User: The target is a DUF1499 domain-containing protein from Actinomycetes, possibly just one domain of it: MGSSATTTIDLAVTPDRAVAAVQRVVADNRFTPGEPSPDGHVVAFRTRKTMLSWELDAVATVTEAGAGSRVELTVDTAPGRPKALLDGKKNRKSVEKLAAQVEAAATA
The starting binder is a nanobody: QVQLVESGGGLVQPGGSLRLSCAASGFFFSLLGFYWVRQAPGKGPEWLSHMNFDGSTIKYTDSVKGRFTISRDNAKNTLYLQMNSLKPDDTAVYYCVANYPGSSTNLYWGQGTQVTVSS

Predicted starting complex, target first:
Amino acid sequence: MGSSATTTIDLAVTPDRAVAAVQRVVADNRFTPGEPSPDGHVVAFRTRKTMLSWELDAVATVTEAGAGSRVELTVDTAPGRPKALLDGKKNRKSVEKLAAQVEAAATA
Amino acid sequence: QVQLVESGGGLVQPGGSLRLSCAASGFFFSLLGFYWVRQAPGKGPEWLSHMNFDGSTIKYTDSVKGRFTISRDNAKNTLYLQMNSLKPDDTAVYYCVANYPGSSTNLYWGQGTQVTVSS
């Protein structure tokens, strides 16, 4: 069982607006942003440790999809943390929560 | 800032071995997929090997299959290419190339390291 989780969402907004939505989620949650990608459409970040969860490394890749955009989100437990048997299920829930936050930010 | 730096190239005799390293900094390394690419003088780039971020997919071009092995050490933020049974035709500049999942167009390139296979 792998620990990473990936989900894909389609948004009715342009790729630039989808990137902005991802960046707003990163800022609002006080996640640590990674360095910008060459074309600005790959957003990497690390989530925060909480009482209930470890840090995750995350990447959102934004592409055109028709008149809108597609966001592929991938997360995995940050390096140096013990991998747990249930990380795959926890990381699945985390990536789905992030996806919901991105959808909400894109429609606001 | 992000950076990929190759090392381990040099002069080696035919039949010899070399291990190339690619040190990555500024990335979330465990989410990177990697390629090794070489370019011989006067020729176009040849994409030798690919490894996706979790290692579940590893591919090689036919000219190096069985002789070269791609591997990674996420704890050291380093990608490797073990090259065995080297031939003069393997003489080239070797590059590591990285990307995050979902993007084929946001490629990060290293500076290259020279490998020369000669008697």
Where do they meet?

Reply: The site spans target strands bearing Val42, Ala44, Val59 and Thr74, and a loop running from Thr32 to Asp39. The nanobody reaches it through all three CDRs and its N-terminus. Numbering is sequential along each chain, without an antibody scheme. All structures and outcomes here are model predictions, untested by experiment.

User: What does L31M do in the binder's CDR1?

Reply: Predicted binding is stronger, making this design the current lead. Leu31 lies against target Asp57, Ala58 and Val59. Met31 gives up Ala58 but reaches Thr74 and Val75, probably because its longer, unbranched side chain can stretch across the strands. Binder Phe28 also picks up target Pro33.

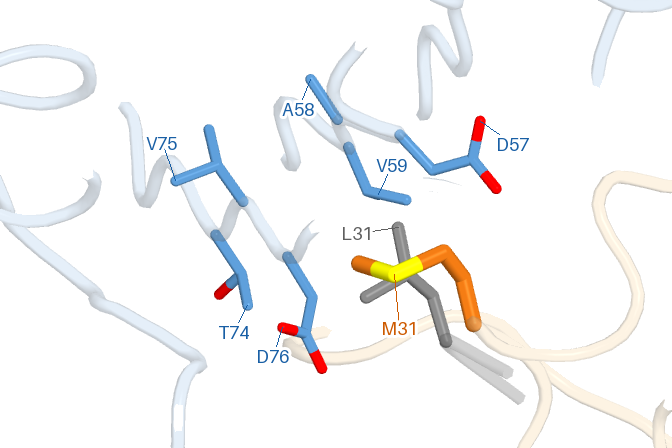
L31M near target Asp57, Val59, Thr74 and Val75, with the old side chain gray, the new one orange and target residues blue. In every panel, a dashed line is a polar contact in that particular model; the discussion ignores those that don't recur across predictions.

User: And N99Q with L107K, both in CDR3?

Reply: Computed binding goes up, and both swaps join the lead. Binder position 99 has no stable target contact before or after, and Lys107 loses the faint touch of Leu107 on target Pro38. The contacts don't explain the gain, and neither swap can be credited alone.

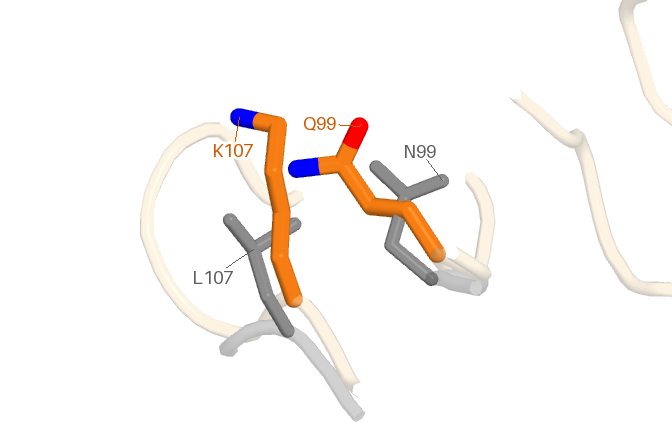
N99Q and L107K, with no target residue near enough to draw.

User: How does N106Y fare in the same loop?

Reply: Predicted binding is about unchanged, so the lead keeps Asn106. That residue rests on target Pro38 and Val42 and hydrogen-bonds to Asp39, including its backbone. Tyr106 trades those bonds for packing along Ser37, Pro38 and Asp39. Binder Thr105 gains target Val42 and Thr61, while binder Pro101 loses its backbone hydrogen bond to Thr61. The gains and losses seem to cancel.

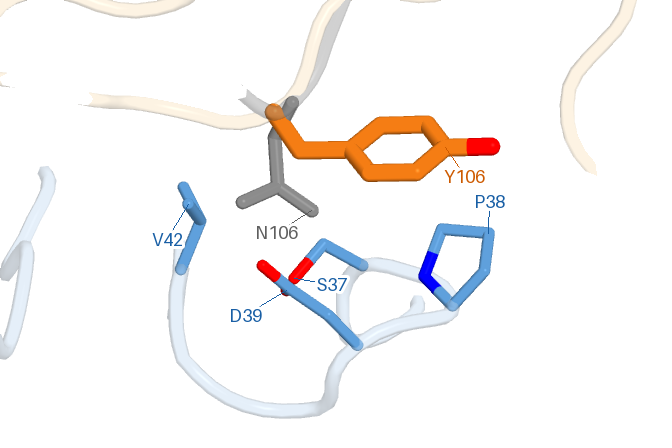
N106Y beside target Ser37, Pro38, Asp39 and Val42.

User: What about N106A?

Reply: Computed binding goes down. Ala106 retains only target Pro38. Binder Thr105 again meets target Val42 and Thr61, and binder Ser30 meets target Pro79, but alanine apparently offers neither the hydrogen bonds of asparagine nor the broad surface of tyrosine.

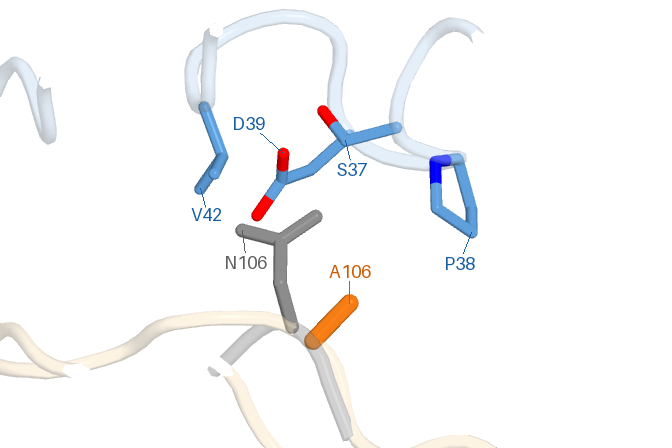
N106A beside target Ser37, Pro38, Asp39 and Val42.

User: Back in CDR1, what happens with F28S?

Reply: Predicted binding is far weaker. The Phe28 ring lies against target Pro33, Gly34, Ala44, Phe45, Arg46 and Asp57, whereas with Ser28 the nanobody cannot be placed reliably. A small polar side chain presumably leaves that broad patch uncovered.

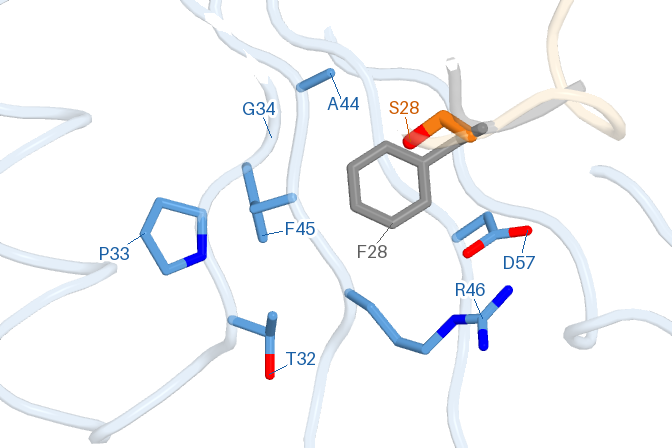
F28S amid target Pro33, Gly34, Ala44, Phe45, Arg46 and Asp57.

User: Suppose F28K is paired with G102Q in CDR3?

Reply: Computed binding drops sharply, and no trustworthy binding arrangement emerges. Lys28 replaces the ring with a positive charge, potentially near target Arg46. Gln102 adds bulk where glycine only grazes target Thr61 and Glu72. Losing the ring could be enough, judging by F28S, but the two effects aren't separated.

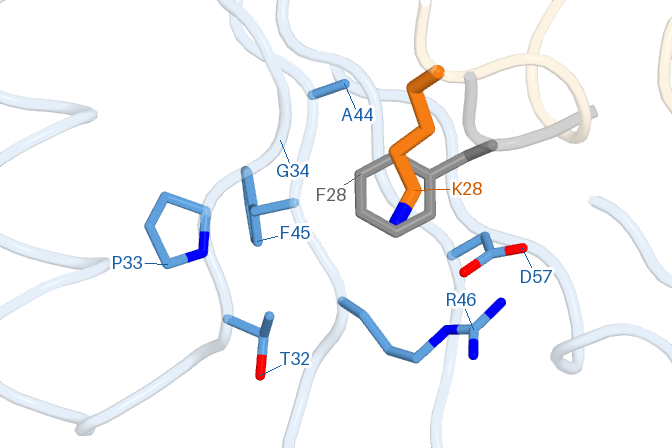
F28K, with target Gly34, Ala44, Phe45, Arg46 and Asp57 around it.

User: What comes of G26H in CDR1 plus N106K?

Reply: Predicted binding is much weaker, and the nanobody shifts. His26 brushes target Glu35 and Pro36, where glycine brushes only Glu35. Lys106 hardly reaches target Asp39 despite their opposite charges, and the hydrogen bonds of Asn106 vanish. Binder Gln1 and Val2 leave target Glu35, and binder Phe28 leaves target Pro33. New contacts with target Glu72, Asp76 and Pro79 don't compensate. Either swap could be responsible.

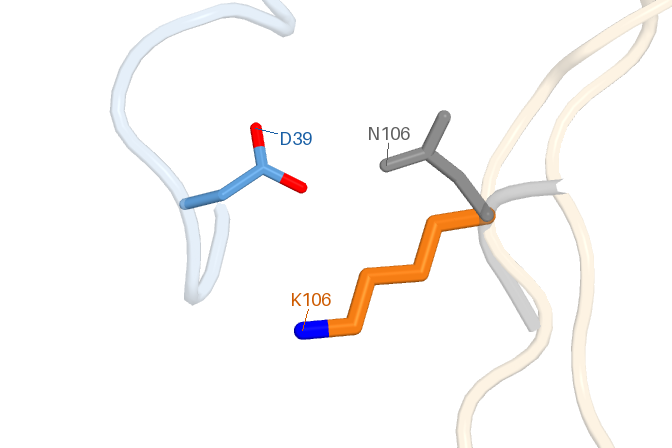
N106K near target Asp39, with the old binder laid onto the new pose.

User: And G26N alone?

Reply: Computed binding goes down. Asn26 lacks even the light touch of glycine on target Glu35. Binder Gln1 loses its backbone hydrogen bond to that glutamate, binder Val2 stops packing on it, and binder Tyr100 loses target Ala44. Glycine may allow a backbone shape that keeps the nanobody's N-terminus against the target.

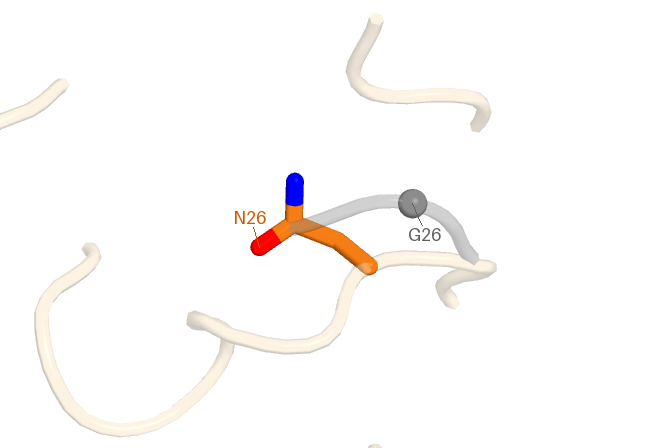
G26N, with no target residue within drawing range.

User: How about F28Y together with P101W in CDR3?

Reply: Predicted binding is far weaker, with no dependable placement of the nanobody. Tyr28 adds a hydroxyl to the ring that covers target Ala44 and Phe45. Trp101 puts a bulky side chain where proline sits on target Val59 and Thr74. Crowding at either spot is plausible, so this design doesn't settle whether tyrosine alone is tolerated.

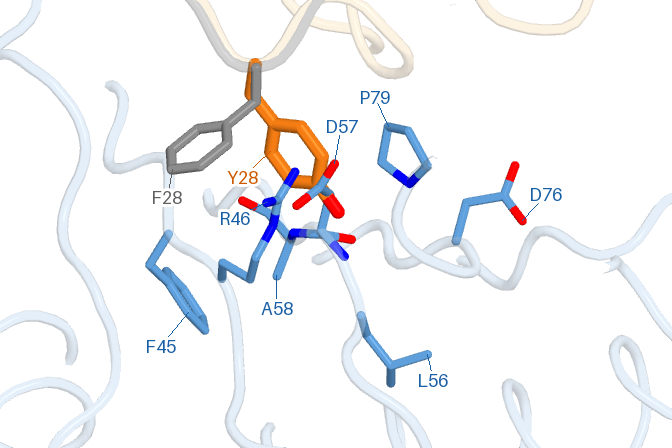
F28Y near target Phe45, Arg46, Asp57 and Pro79, with the variant laid onto the earlier design's pose.

User: What if M31L restores the original leucine?

Reply: Computed binding goes down. Leu31 regains target Ala58 but lets go of Thr74 and Val75. This mirrors L31M and supports the idea that methionine's reach matters.

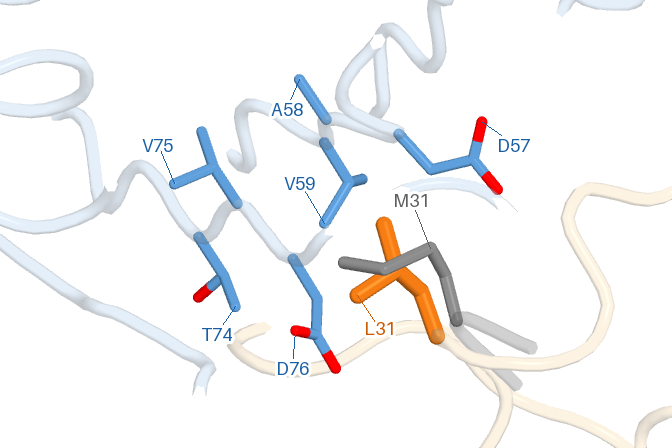
M31L beside target Asp57, Ala58, Val59, Thr74 and Val75.

User: In CDR2, what do F53T and D54P do?

Reply: Computed binding falls steeply. Phe53 lies on target Ser4 and Thr74, while the smaller Thr53 makes no lasting contact. Pro54, like the aspartate, only skims target Ser4, and binder Met31 adds target Ala58. The missing ring is a likely cause, though proline could also distort the loop.

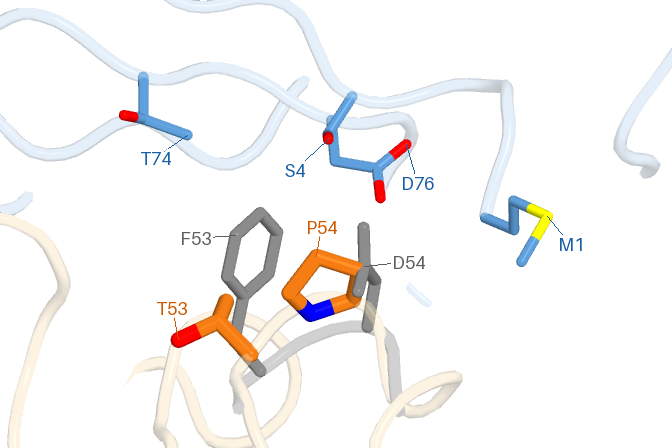
F53T and D54P near target Met1, Ser4, Thr74 and Asp76.

User: And M31R with Y108V in CDR3?

Reply: Predicted binding is much weaker, and the binder sits differently. Arg31 keeps target Val59 and Thr74 but loses Val75 and, despite its positive charge, Asp57. Val108 still meets target Pro38, as tyrosine does. Binder Phe28 loses target Pro33 and Arg46, and binder Val2 loses target Glu35, while binder Gln1 and Phe27 find new contacts on the target loop. Arginine may suit the strand surface poorly, but Val108 could share the blame.

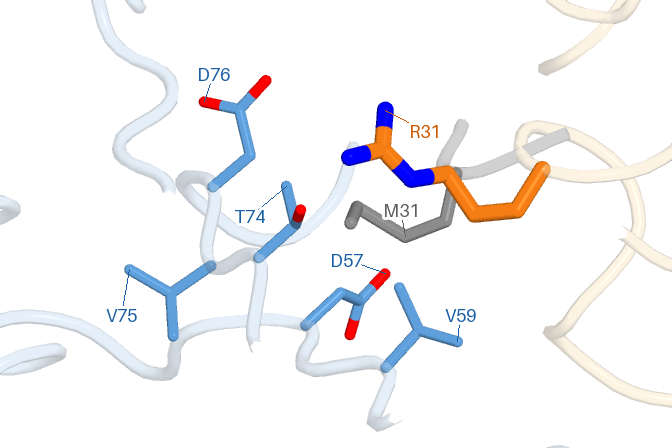
M31R beside target Asp57, Val59, Thr74 and Val75.

User: What does P101V do?

Reply: Computed binding goes up, and this design becomes the current lead. Like proline, Val101 packs on target Val59 and Thr74 and hydrogen-bonds through its backbone to Thr61. The differences lie nearby: binder Thr105 gains a hydrogen bond to target Asp39, binder Met31 adds target Ala58, and binder Asn106 loses target Val42. Valine may let CDR3 settle more comfortably while keeping a compact nonpolar group in place.

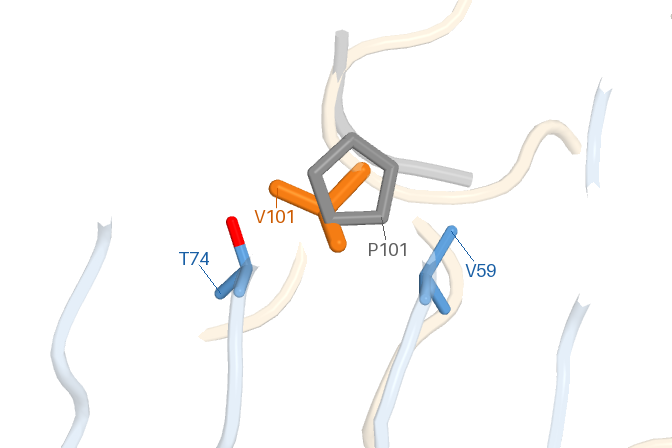
P101V against target Val59 and Thr74.

User: How does F28W compare with that lead?

Reply: Predicted binding is far weaker. Trp28 covers much the same target patch as phenylalanine, exchanging Pro33 for Thr32. Binder Ser30 gains a hydrogen bond to target Asp57, and both it and binder Asn74 meet target Pro79, while binder Met31 loses target Val75. The larger ring may nudge CDR1 out of place, though the contacts don't account for so large a drop.

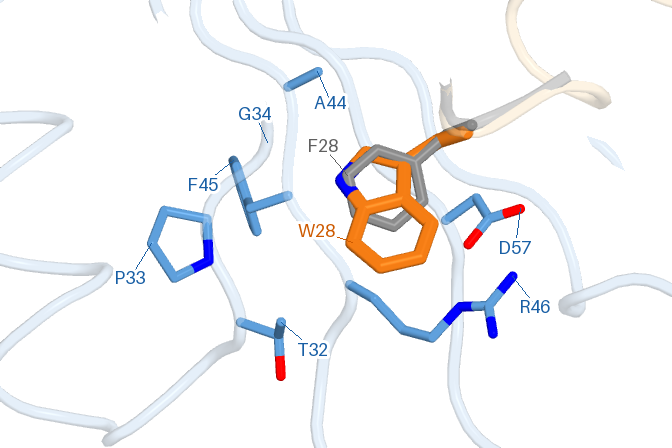
F28W amid target Thr32, Pro33, Gly34, Ala44, Phe45, Arg46 and Asp57.

User: And S30W, also in CDR1?

Reply: Computed binding drops a long way. Ser30 lightly touches target Asp57 and Pro79, and with Trp30 the position of the nanobody becomes uncertain. There is probably too little room for so large a side chain.

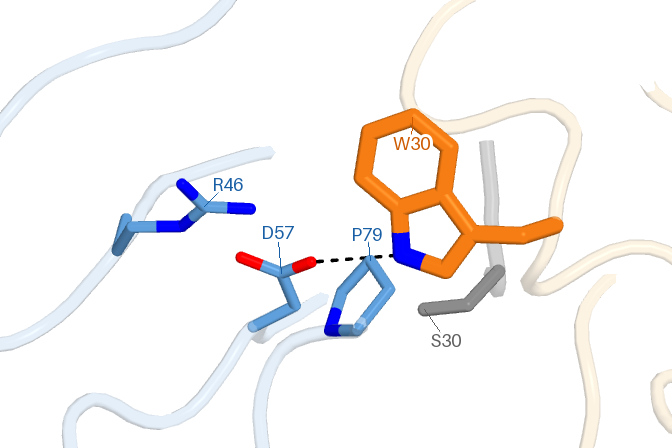
S30W near target Arg46, Asp57 and Pro79.

User: What does M31L do with Val101 present?

Reply: Predicted binding is weaker here too. Leu31 holds target Asp57, Ala58 and Val59 but misses Thr74 and Val75. Binder Phe28 also loses target Pro33, and binder Val101 loses target Val59, suggesting that methionine helps seat both loops.

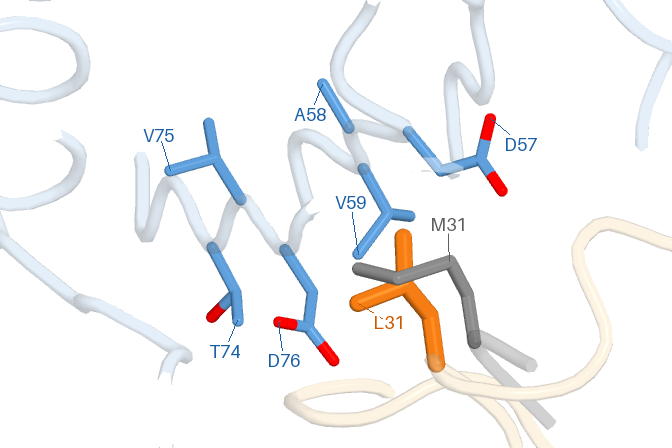
M31L next to target Asp57, Ala58, Val59, Thr74 and Val75.

User: What about G26S with S103K in CDR3?

Reply: Computed binding goes down sharply. Ser26 loses the faint contact with target Glu35. Lys103 forms a backbone hydrogen bond to target Glu72, where serine only grazes Val42 and Thr61. Meanwhile, binder Val2, Phe28 and Thr105 lose target Glu35, Pro33 and Asp39, respectively. The Val2 loss recurs with each replacement of Gly26, but Lys103 may contribute to the drop.

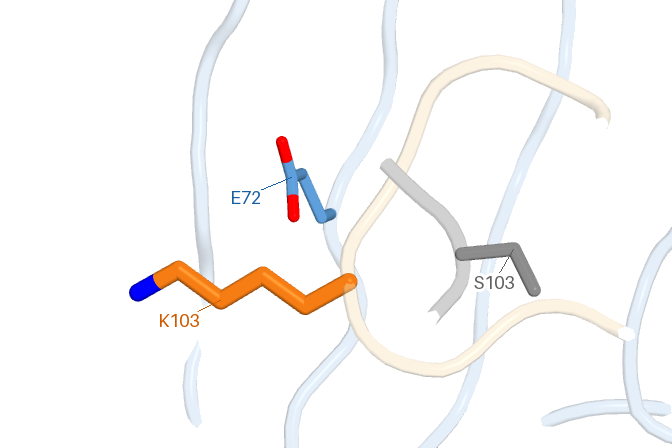
S103K near target Glu72, with the old binder laid onto the new pose.

User: Which design comes out best overall?

Reply: The one carrying L31M, N99Q, P101V and L107K. Its predicted binding is far stronger than that of the starting nanobody, and its interface is modelled with confidence.
Its sequence is: QVQLVESGGGLVQPGGSLRLSCAASGFFFSMLGFYWVRQAPGKGPEWLSHMNFDGSTIKYTDSVKGRFTISRDNAKNTLYLQMNSLKPDDTAVYYCVAQYVGSSTNKYWGQGTQVTVSS

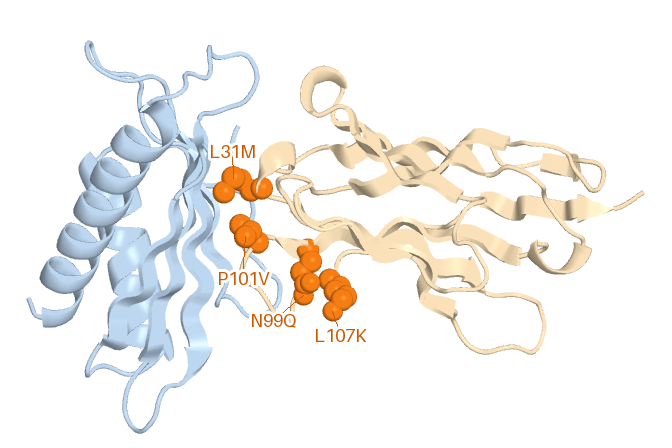
The whole final complex, with the target pale blue, the binder pale orange and side chains that differ from the start as orange spheres.

User: What does this target want from a binder?

Reply: The predictions favor phenylalanine at binder position 28, covering the target patch around Ala44, Phe45 and Arg46. They favor a long, flexible, nonpolar methionine at 31, spanning target Asp57 to Val75, and a compact valine at 101 over target Val59 and Thr74. Binder position 106 does best with asparagine bonding to target Asp39 or tyrosine packing along that loop.

The favored design also keeps binder Phe53 on target Ser4 and Thr74, binder Tyr100 on target Val42, Ala44 and Val59, and binder Tyr108 on target Pro38, though none is varied alone. Gln99 and Lys107 help as a pair, for unclear reasons.

In the binder, the predictions argue against serine or tryptophan at 28, tryptophan at 30, leucine at 31, alanine at 106 and replacing Gly26. Designs adding a positive charge at 28, 31, 103 or 106 also fare poorly despite the site's acidic residues, although each carries a second swap.